User: My target is an X8 domain-containing protein from asterids, possibly just one domain of it: MANSSFYFLGFLVCLFVCSSCQASGKTWCVAQTAAPDDKLQAFLIATCERYNCKAIMPGGPCYQPANIHNHASYALDIAYRGTGVCNPDVGTPTITDPSFGSCHYP

My starting design is a 93-residue minibinder: MEEEVREVMRLIRSEKPDDPFEARFMLLGFYYLAVEAFRRRHGREPSEEELERLRRAKDDIREEMRRFAKDPDATFEDMARAVEAILRRRGLL

The predicted pose of the binder on its target:
């Protein structure tokens, strides 16, 4: 009785703690707010040579707002999906879906 | 394919990017814009032969934009004309 109750309580606490530690299954990569423009530019060019960046080109659903932070943020997530690495120099992982309007972050 | 390529170059030129980085970035995007324009017009994927011509042009454009990145005096017009020359050599214009 006491041994069974202790095992059940220990098991339940472990499950709750584990569930809390794994709050989300999916993460995204976005640009750091303070990332320098020149680093974002270099990252964007290199990434779009290797990955499909049509969404951030003119007419694409992620093109607007047309600025380096918006475009590089999307490219960081493309590269994150392709490599599993959110570039720590200019990017940061998030559990909040950064998608907006018709712009879908993969 | 030639119509889609003309439309893409018109779209890029209509943006009139003054910043040299923006100019190179939009021109590097040519491949994606051309494929999308083709799909929209024809309702299908380009053939493998059409895609191969676009890929060769993409590679040439990439090399050209790397050269322009080292030229602080290059204008958008200089870059756009160079890209259009590549497209003509590849039979896309």
């Amino acid at each position: 009785m006491a041994n069974s109750s202790f095992y059940f309580l220990g098991f339940l606490v472990c499950l709750f703690v584990c569930s809390s530690c794994q709050a989300s299954g999916k993460t995204w990569c976005v640009a750091q707010t303070a990332a320098p423009d020149d680093k974002l530019q270099a990252f964007l060019i290199a990434t779009c040579e290797r990955y499909n960046c049509k969404a951030i080109m003119p007419g694409g659903p992620c093109y607007q707002p047309a600025n380096i932070h918006n475009h590089a943020s999307y490219a960081l997530d493309i590269a994150y999906r392709g490599t599993g690495v959110c570039n720590p120099d200019v990017g940061t992982p998030t559990i909040t879906d950064p998608s907006f309007g018709s712009c879908h972050y993969p | 394919m030639e119509e889609e390529v003309r439309e893409v170059m018109r779209l890029i030129r209509s943006e009139k990017p003054d910043d040299p980085f923006e100019a190179r970035f939009m021109l590097l995007g040519f491949y994606y814009l051309a494929v999308e324009a083709f799909r929209r017009r024809h309702g299908r994927e380009p053939s493998e032969e059409e895609l191969e011509r676009l890929r060769r042009a993409k590679d040439d454009i990439r090399e050209e934009m790397r050269r322009f990145a080292k030229d602080p005096d290059a204008t958008f017009e200089d870059m756009a004309r160079a890209v259009e020359a590549i497209l003509r050599r590849r039979g896309l214009l």

Where does it sit on the target?

Reply: It covers a hydrophobic patch that includes target L44, I45, I56, M57, P58 and I68, beside a loop running through target Y51, N52, C53 and K54. The binder's second helix supplies most of the contacts. All structures and outcomes here are computed predictions, not measurements.

User: What does the first trial, Y32S+D78E, do?

Reply: The pair is predicted to be tolerated, and the starting design remains the current lead. Binder Y32, on the second helix, hydrogen bonds to the backbone of target C48 and Y51 and rests against N52 and K54. Serine keeps none of this, suggesting that the tyrosine adds little overall. Binder position 78, on the fourth helix, has no lasting contact either way.

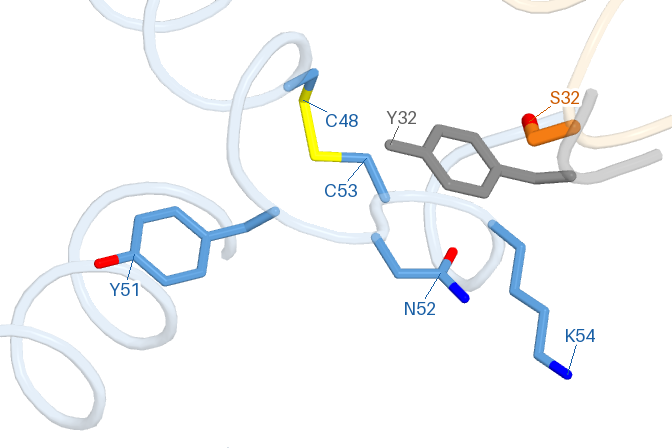
Binder Y32S beside target C48 and Y51 to K54, with the old side chain gray, the new one orange and target residues blue. Each close-up shows one of several predicted models, with close polar atoms joined by dashes; the text counts only contacts that most of the models share.

User: And Y32H+D73N?

Reply: This is predicted to be harmless but no better, so it is not kept. Histidine retains only the contact with target N52, and binder loop position 73 stays out of the interface. Binder R62 gains a salt bridge to target E49, with no net benefit.

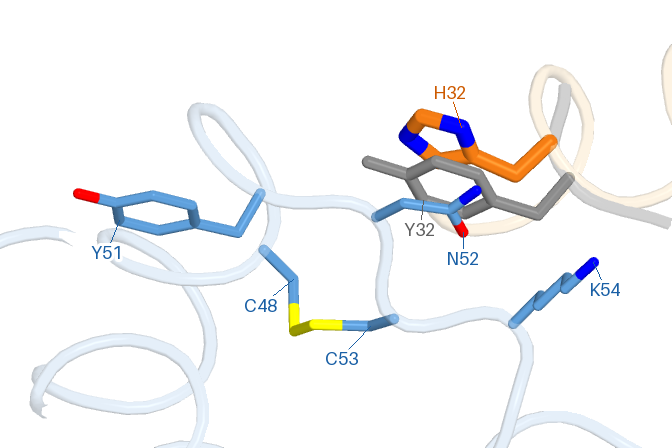
Binder Y32H with target C48 and Y51 to K54.

User: What about E15M+F21Y+Y32E?

Reply: The combination is predicted to be damaging. In the current lead, binder E15 on the first helix touches target P58 and hydrogen bonds to Y63, while binder F21 on the second nestles among target Q41, L44, I45 and I68. The variant cannot be placed reliably, so its contacts cannot show which substitution is responsible.

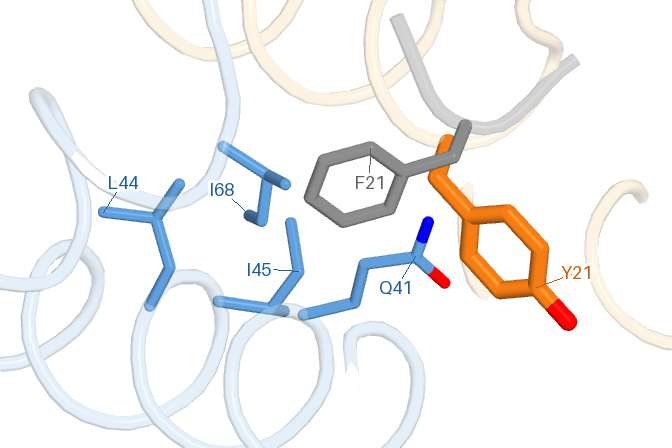
Binder F21Y, laid onto the earlier design's pose, with target Q41, L44, I45 and I68.

User: How does F25S+Y32L+E36W fare?

Reply: It is expected to be a much weaker binder, and no dependable pose emerges. On the second helix, serine replaces the F25 ring that covers target L44, I45, C48, I56 and M57. Leucine cannot make binder Y32's side-chain hydrogen bonds, and tryptophan cannot form binder E36's salt bridge with target K54. Losing the ring is a plausible cause, though it is not isolated.

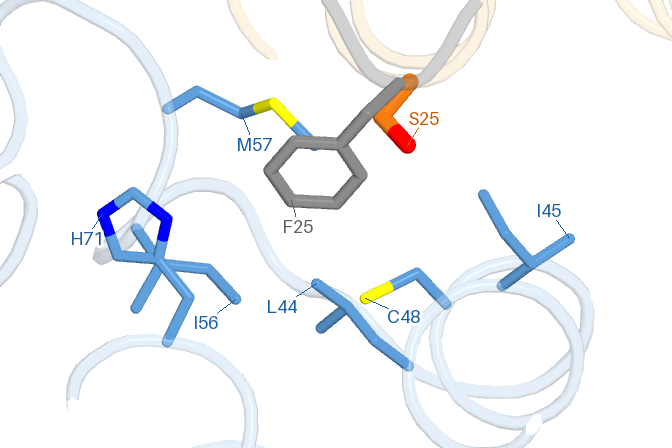
Binder F25S, laid onto the earlier design's pose, with target L44, I45, C48, I56, M57 and H71.

User: What happens with F21L+Y32E?

Reply: That pair is computed to be unfavorable. Binder L21 contacts target D37 and Q41, leaving the hydrophobic L44, I45 and I68, and binder E32 only grazes target C48. Binder E22 picks up target I68 and binder R62 pairs with target E49, but these apparently do not compensate. Leucine may fill the patch less well than phenylalanine, although the new charge could also matter.

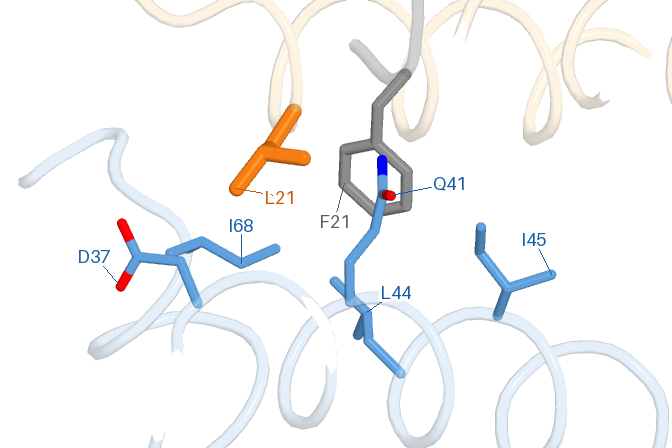
Binder F21L with target D37, Q41, L44, I45 and I68.

User: And Y32Q+D59E?

Reply: This is predicted to be highly advantageous, and it becomes the current lead. Binder Q32 hydrogen bonds to the backbone of target C48, Y51 and now C53, while still touching N52. A flexible amide that both donates and accepts hydrogen bonds probably suits this stretch of backbone. Binder position 59, on the third helix, has no steady contact before or after, though nearby R62 gains a salt bridge to target E49. Neither substitution can take sole credit.

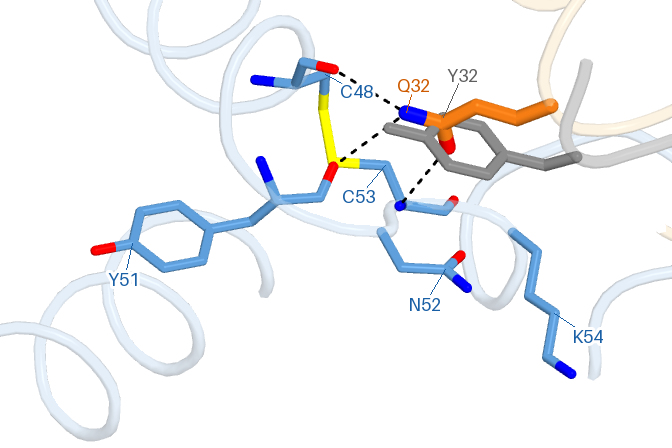
Binder Y32Q with target C48 and Y51 to K54.

User: What does E22I+M26F do to that design?

Reply: It is predicted to be very harmful. Both positions lie on the second helix. Isoleucine keeps binder E22's contact with target N67 but loses its hydrogen bond to H71. Binder F26 lies against target P58 and Y63, as methionine does, and also reaches H71. The lost bond or the added bulk may be responsible, even though binder E15 gains a hydrogen bond to target Y63.

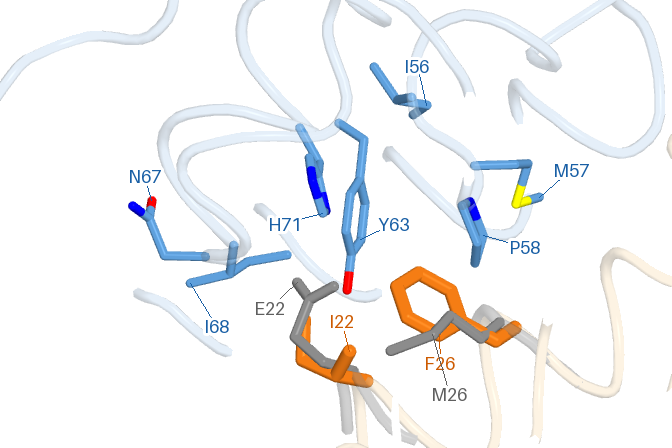
Binder E22I+M26F with target residues including P58, Y63, N67 and H71.

User: How about E15M+F21Y?

Reply: A far weaker binder is expected, with no trustworthy placement. Methionine removes the binder's carboxylate beside target P58 and Y63, and tyrosine adds a hydroxyl where the ring meets target L44, I45 and I68. Burying that hydroxyl could be costly, but the effects cannot be separated.

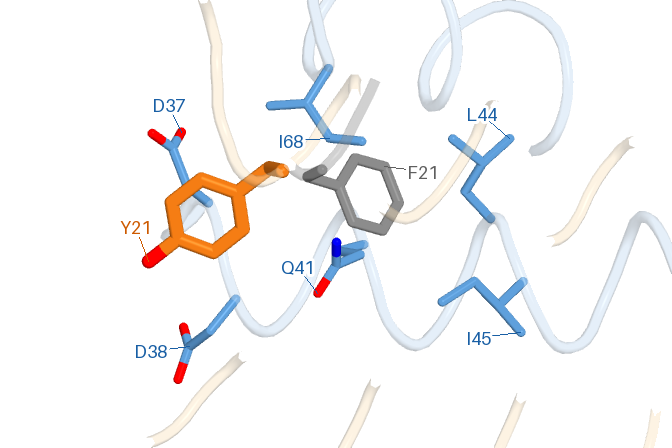
Binder F21Y with target residues including Q41, L44, I45 and I68.

User: And E15F+F21I+Q32W?

Reply: These are computed to be strongly unfavorable, and the pose is again uncertain. Tryptophan replaces the amide that bonds to the target backbone, isoleucine replaces the ring against target L44 and I45, and phenylalanine adds bulk near target Y63. Any of them could spoil the fit.

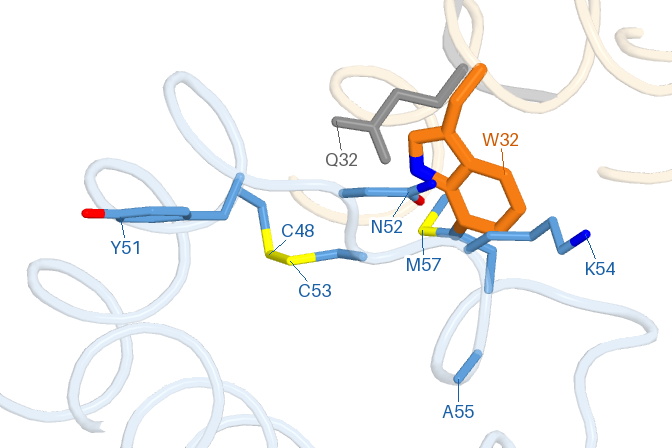
Binder Q32W with target C48, Y51 to A55, and M57.

User: What comes of E15D+Q32Y?

Reply: The pair is predicted to be severely damaging. The shorter binder D15 loses target P58 and only brushes Y63. Binder Y32 keeps target N52 and the bond to Y51's backbone, but lacks glutamine's bonds to C48 and C53. This fits a preference for glutamine over tyrosine, though the shortened acid may contribute.

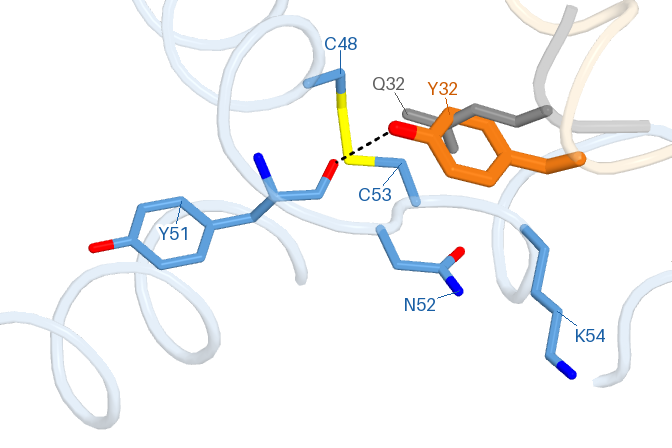
Binder Q32Y with target C48 and Y51 to K54.

User: What about M26P+Q32N+K58N?

Reply: This set is predicted to be helpful, making it the current lead. Binder P26 keeps target P58 but loses Y63, binder N32 has no steady hold on the target, and binder N58, on the third helix, gives up lysine's salt bridge to target E49. Binder F21 also loses target L44 and I45, and binder L33 loses target M57.

In exchange, binder loop residue D19 touches target N67 and bonds to the backbone of I68, while binder E15 gains a backbone hydrogen bond with target Y63. Given the losses, the contacts do not readily explain the improvement.

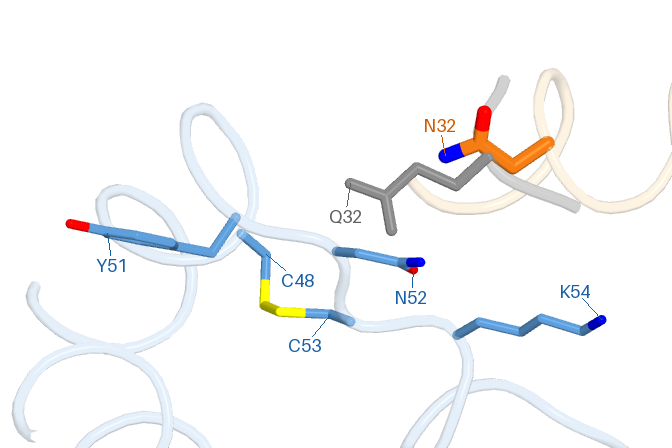
Binder Q32N with target C48 and Y51 to K54.

User: How does E22Q+F25K fare from there?

Reply: It is computed to be very unfavorable, and the variant has no reliable pose. In the current lead, binder E22 hydrogen bonds to target H71, and binder F25 sits against target L44, C48, I56, M57 and H71. Lysine would bring a charge into largely hydrophobic surroundings, a likely penalty, although neutralizing E22 may also hurt.

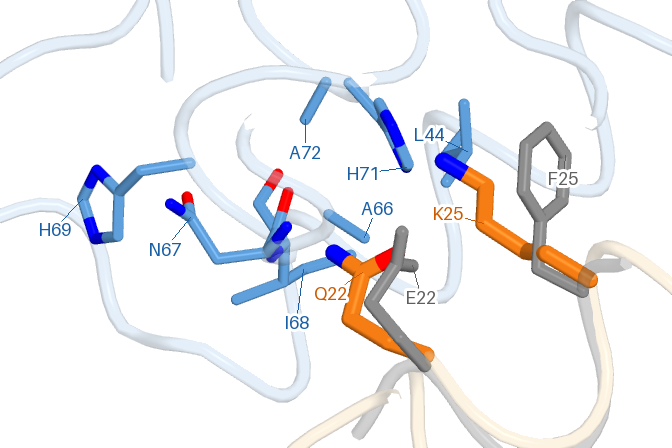
Binder E22Q+F25K, laid onto the earlier design's pose, with target residues including L44, N67, I68 and H71.

User: And E15M+D18S+D19H?

Reply: Together they are predicted to be very harmful, leaving the binder's placement unresolved. They replace binder E15, which engages target P58 and Y63, and binder D19, which engages target N67 and I68. Its loop neighbor D18 has no steady contact. Losing polar interactions here is one possible explanation.

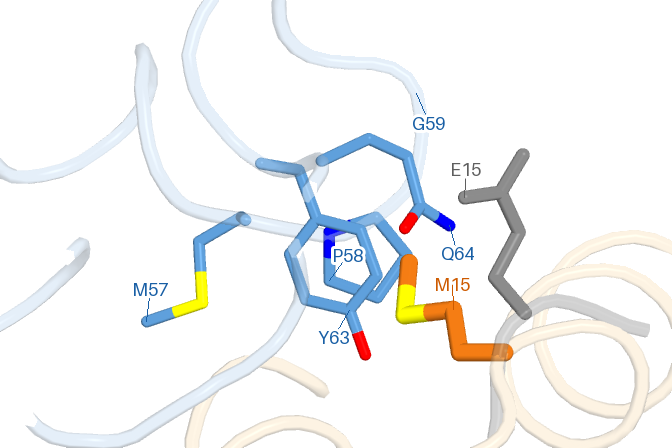
Binder E15M, laid onto the earlier design's pose, with target M57, P58, G59, Y63 and Q64.

User: What does P26A+N32Q do?

Reply: The result is expected to be a stronger binder and takes over as the current lead. Binder Q32, a methylene longer than asparagine, hydrogen bonds to the backbone of target C48, Y51, C53 and K54 and lies against N52 and M57. Binder A26 keeps target P58 and probably suits the helix better than proline, so either substitution may contribute. Binder F21 regains target L44 and I45, and binder I12 reaches target P58, while binder D19 lets go of target N67 and I68.

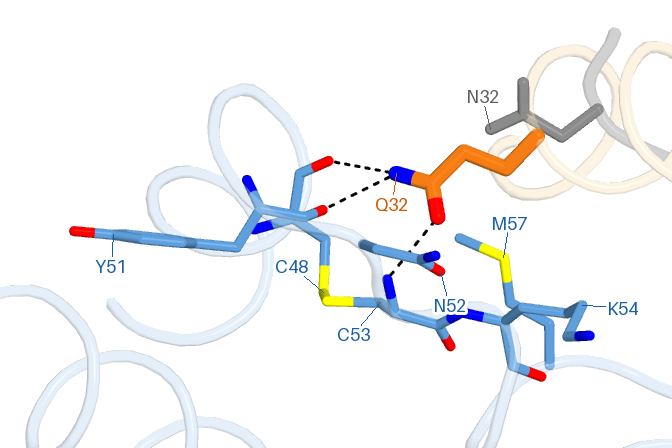
Binder N32Q with target C48, Y51 to K54, and M57.

User: How about E15M+F21Y+A26M?

Reply: This is predicted to be highly damaging, and the pose shifts. Binder Y21 leaves target Q41, L44 and I45 for A66, N67 and H71, hydrogen bonding to the histidine, perhaps because its hydroxyl needs a polar partner. Binder M15 touches target P58 but lacks glutamate's bonds to G59 and Y63. Binder M26 meets target P58 as alanine does, while binder L11 and I12 lose it.

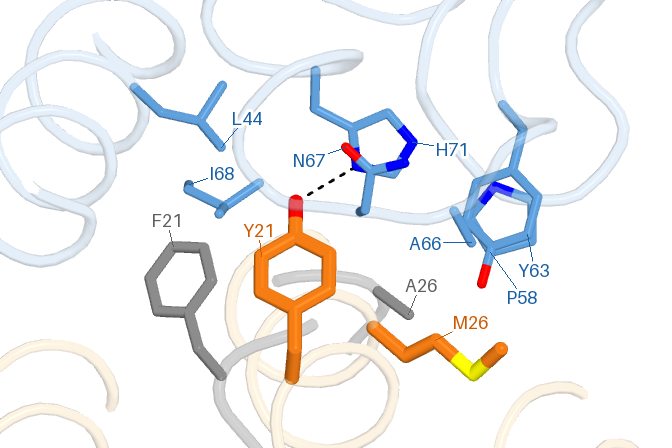
Binder F21Y+A26M with target residues including L44, P58, N67, I68 and H71.

User: And E22G+A26G?

Reply: The glycines are computed to be strongly unfavorable. Binder E22 hydrogen bonds to target H71 and the backbone of I68, whereas G22 holds nothing steadily. Without alanine's methyl group, binder G26 scarcely reaches target P58. Glycines may also destabilize the helix.

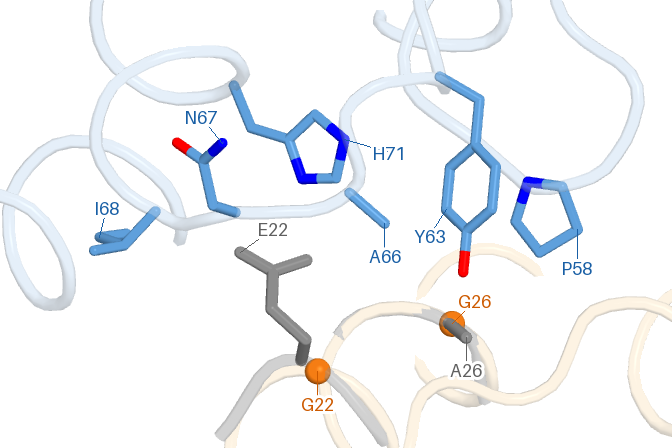
Binder E22G+A26G with target P58, Y63, A66, N67, I68 and H71.

User: Which design is best overall?

Reply: The one from the P26A+N32Q trial, which is expected to be a much stronger binder than the start. Relative to the start it carries M26A+Y32Q+K58N+D59E, and its interface is predicted with confidence.

Final sequence: MEEEVREVMRLIRSEKPDDPFEARFALLGFYQLAVEAFRRRHGREPSEEELERLRRANEDIREEMRRFAKDPDATFEDMARAVEAILRRRGLL

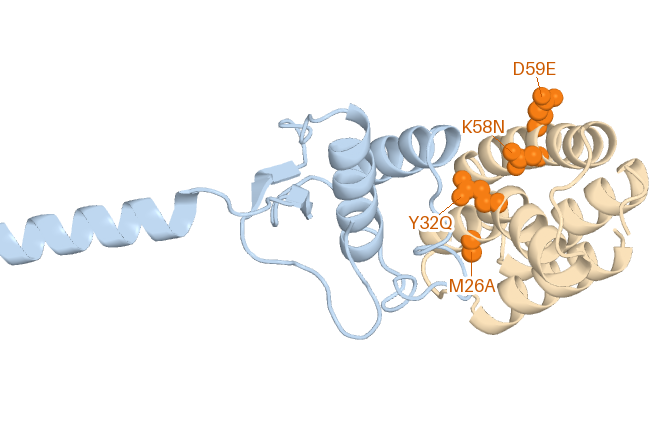
The whole final complex, with the target pale blue, the binder pale orange and side chains that differ from the start as orange spheres.

User: So what does this target want from a binder?

Reply: The predictions favor a hydrophobic center with polar contacts around it, though every trial combines substitutions, so individual preferences are inferences. The center is phenylalanine at binder positions 21 and 25, covering target L44, I45, C48, I56 and I68. Binder L11, I12, L33 and a small residue at 26 gather around target P58.

Around that center, the predictions favor glutamine at binder 32 for the backbone of target C48, Y51, C53 and K54, glutamate at binder 15 for target G59 and Y63, and glutamate at binder 22 for target I68 and H71. Binder E36 supplies an opposite charge for target K54.

They argue against replacing either phenylalanine, especially with a polar or charged side chain, against hydrophobic or shortened replacements for binder E15 and E22, and against paired glycines in the second helix.